User: The target is a bacterial hydrogenase formation chaperone of the HypC/HybG/HupF family. Where does this antibody Fv sit on it?

Target sequence: MCMAIPSQIRSIDGVNATVECFGVSRVVNLMLLPEPAAVGDYVIVQAGGFAMEKLEPADALEALDYFARVLVEP

Starting Fv: VH: QVQLVQSGSELKKPGASVRISCKASGYTFTDNIMNWVRQAPGQGLEWMGWILVDTGKPTYAQAFTGRFVFSLDTSVNTAYLQINSLEAGDTAVYYCARFDDEGTPAFAYWGQGTLVTVSS VL: QSALTQPPSASGSPGQSVTISCTGTSSDVGGLEYVSWYQQHPGSAPKLIIYEVSKRPSGVPDRFSGSKSGNTASLTVSGLQAEDEADYYCSSVRYGGKFVFGGGTKLTVL

Backbone model:
Amino acid sequence: MCMAIPSQIRSIDGVNATVECFGVSRVVNLMLLPEPAAVGDYVIVQAGGFAMEKLEPADALEALDYFARVLVEP
Amino acid sequence: QVQLVQSGSELKKPGASVRISCKASGYTFTDNIMNWVRQAPGQGLEWMGWILVDTGKPTYAQAFTGRFVFSLDTSVNTAYLQINSLEAGDTAVYYCARFDDEGTPAFAYWGQGTLVTVSS
Amino acid sequence: QSALTQPPSASGSPGQSVTISCTGTSSDVGGLEYVSWYQQHPGSAPKLIIYEVSKRPSGVPDRFSGSKSGNTASLTVSGLQAEDEADYYCSSVRYGGKFVFGGGTKLTVL
Repeated sequence: MCMAIPSQIRSIDGVNATVECFGVSRVVNLMLLPEPAAVGDYVIVQAGGFAMEKLEPADALEALDYFARVLVEP
Repeated sequence: QVQLVQSGSELKKPGASVRISCKASGYTFTDNIMNWVRQAPGQGLEWMGWILVDTGKPTYAQAFTGRFVFSLDTSVNTAYLQINSLEAGDTAVYYCARFDDEGTPAFAYWGQGTLVTVSS
Repeated sequence: QSALTQPPSASGSPGQSVTISCTGTSSDVGGLEYVSWYQQHPGSAPKLIIYEVSKRPSGVPDRFSGSKSGNTASLTVSGLQAEDEADYYCSSVRYGGKFVFGGGTKLTVL
């Protein structure tokens, strides 16, 4: 998948966050994120497991709605 | 192989604008970020900020939040640095640089640099 | 101003070892594992020689080594050669994605 899929922060422990994307959880590093992050925020995660951008909720939900339609189709 | 090729040197007067290009090849341009680094004559390196290539969202270091603008043209795999209202203190070499393919936060690849000279 | 402190110069004779220090705070060097080192010859772009404190990119000789203790990172250049004469910069990243460079060290090979 070449497009960035938003992940939602479920918990934060220091510089690390557990994020979730379509039911799949992973740990990401928040240290490169220029804006403060909180539980419930949506982030774009790049190679190396670093969150690089925080998205506005409306933009994130629009992207997730798009990917839900694309990823569910056979 | 990864290459970052920058536009040629510029001689400008105070108050003018300049746009430096950084053309990328040898990787998928949208899978990485592009950093800009300044080096004034005889001085050290200074991180200016980055632009996320997949979204076009820039992040600027504090000192560069005004007259400096990062942008992209993904159709030609090119990042741009525009400097508005040039001042004599903007005389420097400007580099584009990116992380490695693993996303390690270190500048693994550099352009050759673009000298901008601002002189009356 | 630089947030990371390096000595302005260092020197050694061919075949010797030289260590260049890079001192920051716990939020720069001591607390983070993303210290990197760059070599810059006159008229050229910087070249990454050490990342993640002690790792070498492919093609960088093993006579370049890095370490960290407390708030000080160190670059050691062993077996000095004439082409090692260059400016050396350390870099780290602060929380919030803010990269900083040291002021640079001019290494002279005598």

Advisor: It covers a largely nonpolar patch, made of the target's loop residues Val15, Met31, Leu32 and Pro34 and strand residues Phe50 and Met52, with Glu53 alongside. Numbering runs sequentially along each chain, without an antibody scheme. All structures here are models, and the outcomes are computed from them, not measured.

User: What does heavy-chain Glu102Ser do to the starting design?

Advisor: It is predicted to be neutral. This CDR-H3 residue hydrogen-bonds to the target's Gly48 backbone to backbone, which serine does just as glutamate does. The start remains the working design, the best so far and the basis for each step.

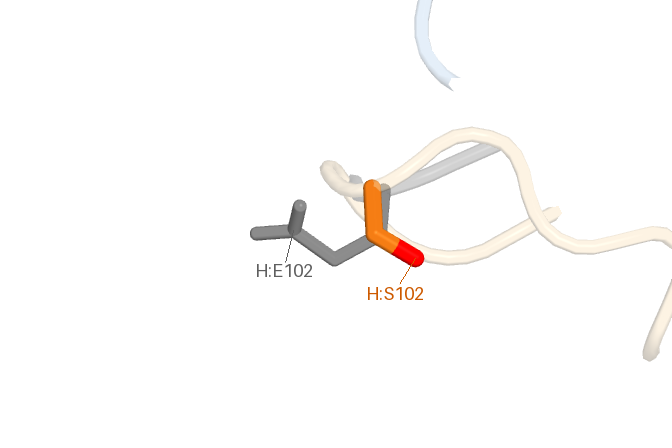
Heavy-chain Glu102Ser, with the old side chain gray and the new one orange; target residues, blue in close-ups, are too distant to appear here. In every panel, a dashed line is a polar contact in that particular model; the text goes by what most predictions agree on, which may be fewer bonds.

User: And light-chain Gly97Asp?

Advisor: The calculation disfavors it. Gly97, in CDR-L3, makes a backbone hydrogen bond to the target's Met31, and with aspartate the complex cannot be modeled reliably. So close an approach may leave little room for a side chain. Glycine stays.

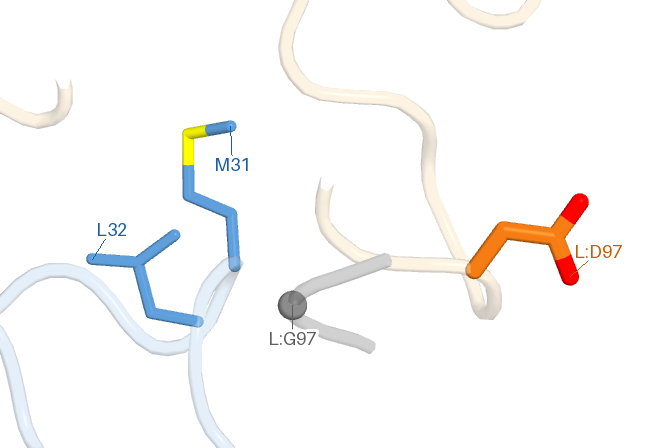
Light-chain Gly97Asp, laid onto the earlier pose, with target Met31 and Leu32.

User: How does light-chain Tyr34Ser fare?

Advisor: It is a poorer predicted binder, so tyrosine is kept. The CDR-L1 ring rests against the target's Met31 and Phe50. The variant has no dependable placement, but serine is presumably too small to cover those greasy side chains.

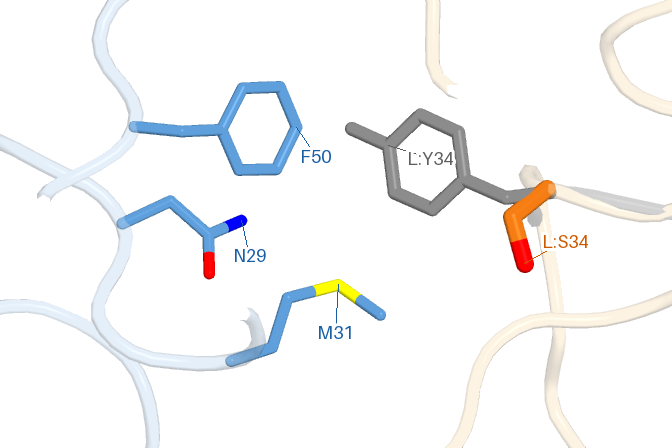
Light-chain Tyr34Ser, laid onto the earlier pose, with target Asn29, Met31 and Phe50.

User: What about heavy-chain Asn32Tyr?

Advisor: It scores above the start and becomes the working design. The asparagine, in CDR-H1, only grazes the target's Gln46, and the tyrosine holds no consistent contact at this step, so the contacts do not explain the gain.

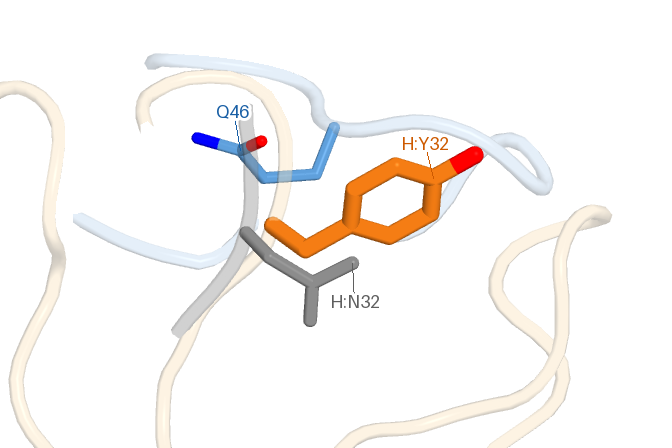
Heavy-chain Asn32Tyr with target Gln46.

User: What happens with heavy-chain Pro105Asp?

Advisor: It is predicted to be strongly deleterious and is dropped. This CDR-H3 proline nestles against the target's Leu32 and Phe50, while the variant's position on the target is uncertain. Aspartate would put a charge against nonpolar surface, and the loop may also miss proline's stiffness.

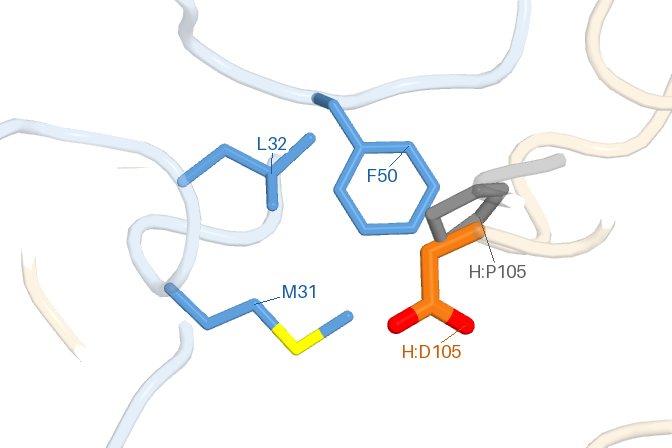
Heavy-chain Pro105Asp with target Met31, Leu32 and Phe50.

User: And light-chain Tyr95Gln?

Advisor: It scores level with the working design, which keeps tyrosine. The CDR-L3 ring lies on the target's Val15 and Met31, whereas glutamine merely brushes these and Leu30. That packing apparently contributes little.

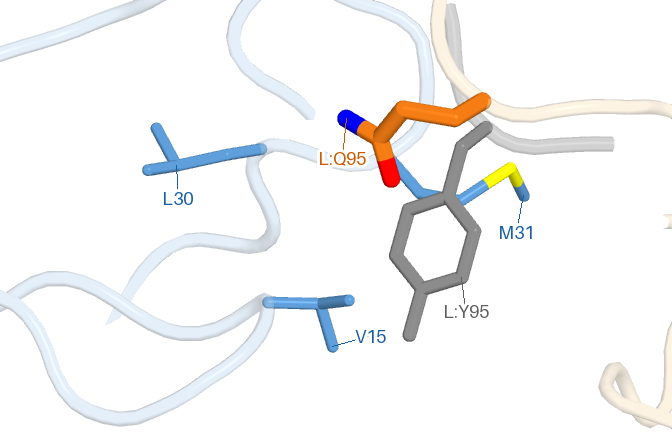
Light-chain Tyr95Gln with target Val15, Leu30 and Met31.

User: What does light-chain Gly97Met give?

Advisor: A much poorer predicted binder, which is set aside. In place of glycine's backbone bond to the target's Met31, there is no trustworthy model of the complex. Methionine is uncharged, so charge alone is unlikely to be the trouble at this position.

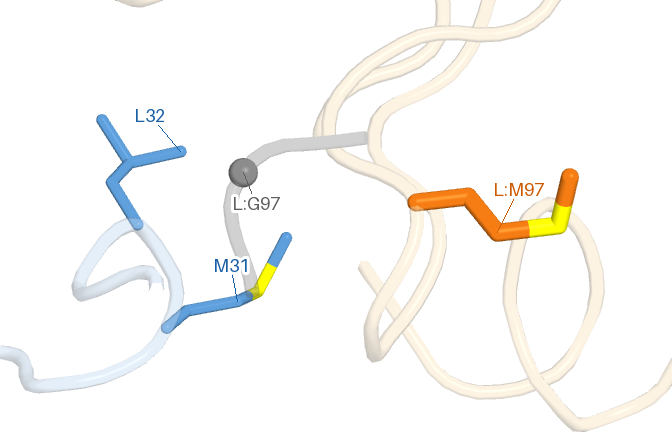
Light-chain Gly97Met, laid onto the earlier pose, with target Met31 and Leu32.

User: How about light-chain Val93Tyr?

Advisor: The calculation strongly disfavors it, and valine remains. This CDR-L3 residue fits against the target's Met31, and the tyrosine variant finds no convincing binding position. The space probably suits a compact side chain and cannot take a large ring.

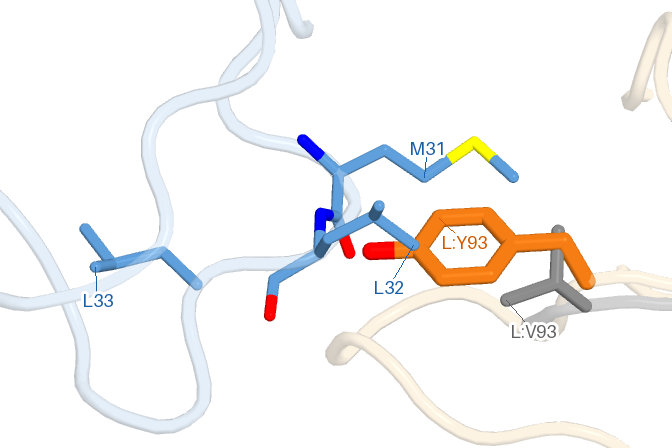
Light-chain Val93Tyr, laid onto the earlier pose, with target Met31, Leu32 and Leu33.

User: What is the effect of heavy-chain Thr30Met?

Advisor: It is predicted to be neutral and is not adopted. Threonine, in CDR-H1, has no lasting contact with the target, and the longer methionine only just reaches its Cys2, seemingly too lightly to matter.

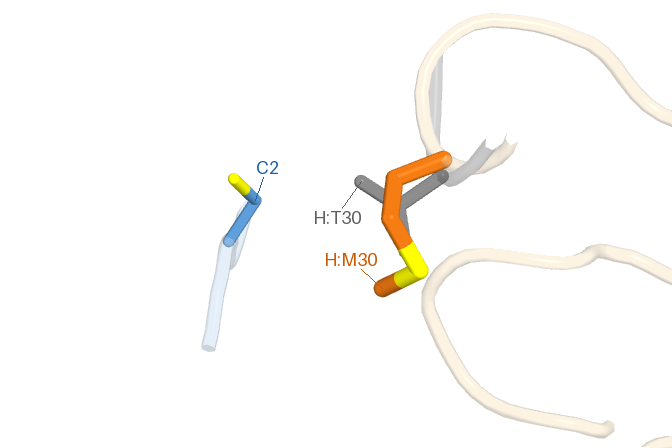
Heavy-chain Thr30Met with target Cys2.

User: And light-chain Gly31Arg?

Advisor: It scores about the same, so glycine stays. Neither residue engages the target consistently from this CDR-L1 position. Elsewhere, heavy-chain Thr55 loses its hydrogen bond to the target's Glu53, at no evident net cost.

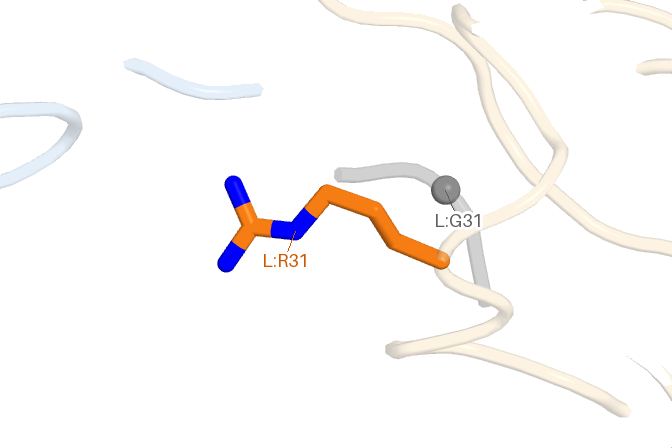
Light-chain Gly31Arg, with the old binder laid onto the new pose and no target residue near enough to draw.

User: What comes of heavy-chain Asp31Ser?

Advisor: The calculation neither favors nor disfavors it, and the working design is unchanged. The CDR-H1 aspartate skims the target's Gln46, and serine skims Gln46 and Ala47. The charge seems unimportant at this edge.

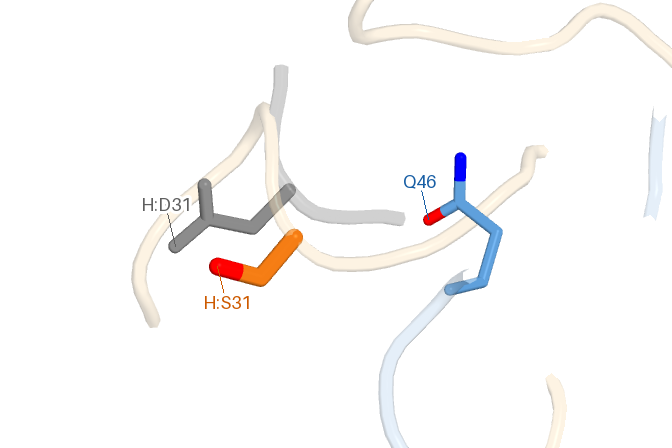
Heavy-chain Asp31Ser with target Gln46.

User: How does heavy-chain Trp50Tyr compare?

Advisor: It scores far below the working design and is discarded. The CDR-H2 tryptophan spans the target's Leu32 and Met52, and with tyrosine the modeled complex is unreliable. Being aromatic is evidently not enough: the broader indole is probably needed to cover both.

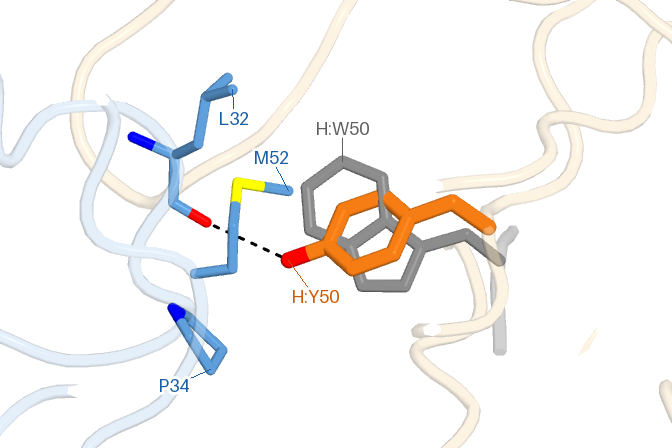
Heavy-chain Trp50Tyr with target Leu32, Pro34 and Met52.

User: And light-chain Gly96Lys?

Advisor: It is predicted to be deleterious, so it is not kept. Gly96, in CDR-L3, also bonds to the backbone of the target's Met31. The lysine variant cannot be placed with confidence, though a flexible, charged chain may be a poor match for the nearby leucines and prolines of that target loop.

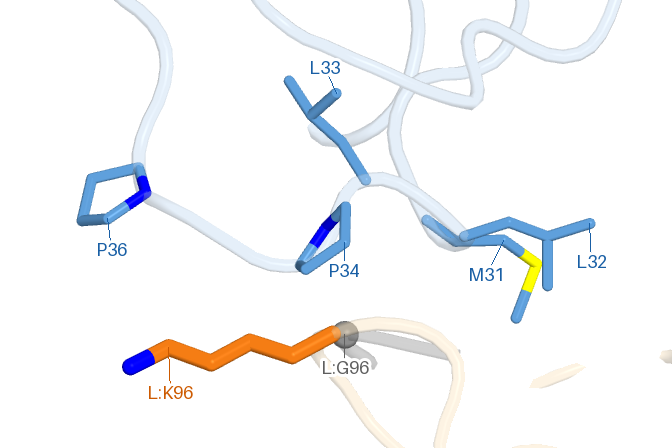
Light-chain Gly96Lys with target Met31, Leu32, Leu33, Pro34 and Pro36.

User: What about heavy-chain Thr55Arg?

Advisor: The calculation favors it, and it joins Tyr32 in the working design. The CDR-H2 threonine offers the target's Glu53 a hydrogen bond, whereas arginine lies along that glutamate and forms a salt bridge with it. The opposite charge and added packing likely account for the gain.

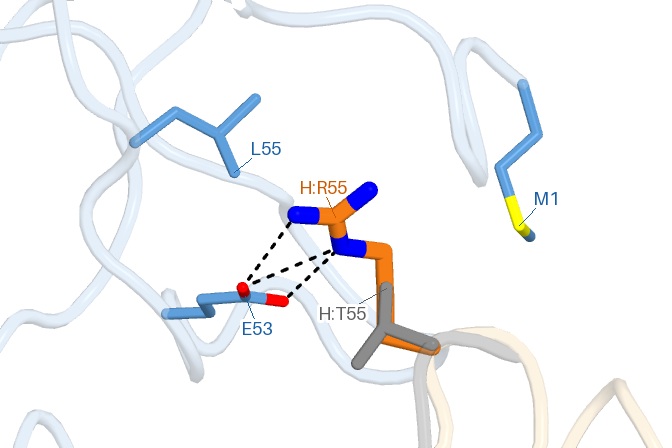
Heavy-chain Thr55Arg with target Met1, Glu53 and Leu55.

User: What does light-chain Gly96Phe do?

Advisor: It gives a better predicted binder and is carried forward. Glycine contributes a backbone bond to the target's Met31, while phenylalanine settles onto Pro34, Glu35 and Pro36. Light-chain Phe99 also gains contact with the target's Leu32. Aromatic rings pack well against proline, which may be why this one helps where lysine does not.

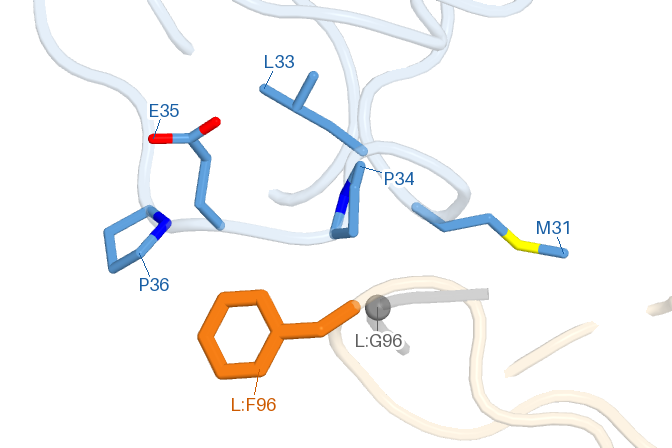
Light-chain Gly96Phe with target Met31, Leu33, Pro34, Glu35 and Pro36.

User: And light-chain Gly97Tyr?

Advisor: It is predicted to be highly deleterious, and glycine is retained. Glycine bonds to the backbone of the target's Met31, but the tyrosine variant yields no credible arrangement. A ring that suits the neighboring position probably has no room here.

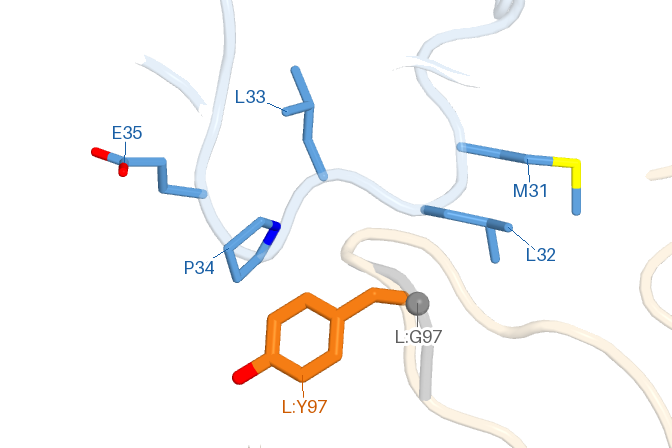
Light-chain Gly97Tyr with target Met31, Leu32, Leu33, Pro34 and Glu35.

User: How does light-chain Gly97Val fare?

Advisor: It scores far below the working design and is rejected. The bond to the target's Met31 disappears, and valine makes no stable contact. Light-chain Phe99 leaves the target's Leu32, light-chain Val93 and Lys98 pick up its Leu32 and Pro34 respectively, and heavy-chain Glu102 regains its bond to Gly48, but these shifts do not compensate. With every replacement disfavored, the position likely needs glycine's small size or backbone freedom.

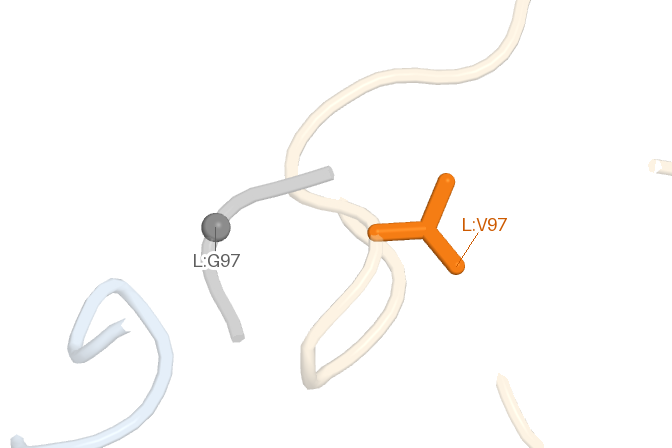
Light-chain Gly97Val, with the old binder laid onto the new pose and no target residue near enough to draw.

User: What about heavy-chain Asp54Leu?

Advisor: It is predicted to be beneficial and enters the working design. The CDR-H2 aspartate hydrogen-bonds to the target's Gln46, whereas leucine leans on its helical Met3 and Ala4. Heavy-chain Leu52 now packs against Gln46, and heavy-chain Glu102 recovers its backbone bond to the target's Gly48. The added nonpolar contact plausibly outweighs the lost hydrogen bond.

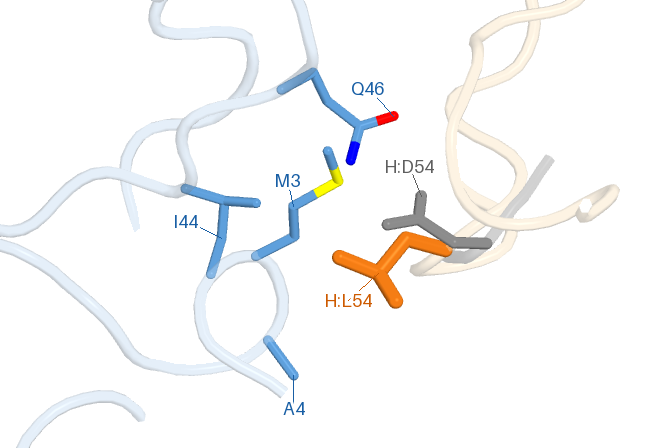
Heavy-chain Asp54Leu with target Met3, Ala4, Ile44 and Gln46.

User: Which design comes out best overall?

Advisor: The one combining heavy-chain Asn32Tyr, Asp54Leu and Thr55Arg with light-chain Gly96Phe. It is a far better predicted binder than the start, and its interface is modeled with confidence. In this model, heavy-chain Tyr32 does reach the target, at Ala47, and light-chain Phe96 makes the backbone bond to the target's Met31 as well as its ring contacts.

Final Fv: VH: QVQLVQSGSELKKPGASVRISCKASGYTFTDYIMNWVRQAPGQGLEWMGWILVLRGKPTYAQAFTGRFVFSLDTSVNTAYLQINSLEAGDTAVYYCARFDDEGTPAFAYWGQGTLVTVSS VL: QSALTQPPSASGSPGQSVTISCTGTSSDVGGLEYVSWYQQHPGSAPKLIIYEVSKRPSGVPDRFSGSKSGNTASLTVSGLQAEDEADYYCSSVRYFGKFVFGGGTKLTVL

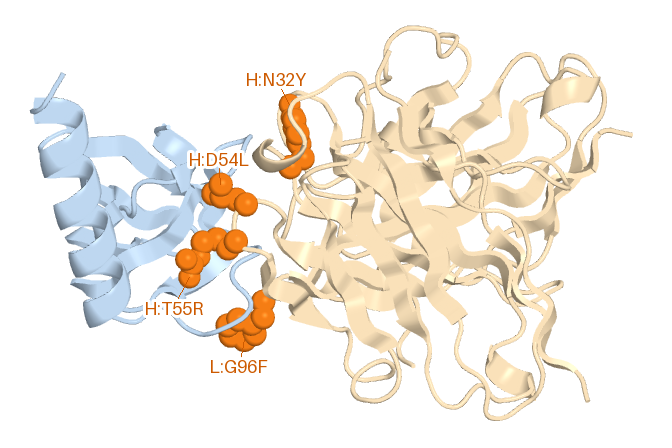
The whole final complex, with the target pale blue, the binder pale orange and the side chains that differ from the start as orange spheres.

User: So what does this target want from a binder?

Advisor: The predictions favor closely fitted cover for its Met31, Leu32, Phe50 and Met52. That means broad heavy-chain Trp50, nonpolar heavy-chain Pro105, aromatic light-chain Tyr34 and compact light-chain Val93, with light-chain Gly97 bonding to the target's backbone.

Around that core, they favor an aromatic ring at light-chain 96 against the target's prolines, a positive side chain at heavy-chain 55 facing Glu53, and a nonpolar one at heavy-chain 54 against Met3 and Ala4. Tyrosine is also preferred at heavy-chain 32, for less clear reasons. Heavy-chain 30, 31 and 102 and light-chain 31 and 95 are indifferent to the swaps tried.

The calculations argue against replacing light-chain Gly97, enlarging light-chain Val93, shrinking heavy-chain Trp50 or light-chain Tyr34, and putting aspartate at heavy-chain 105 or lysine at light-chain 96.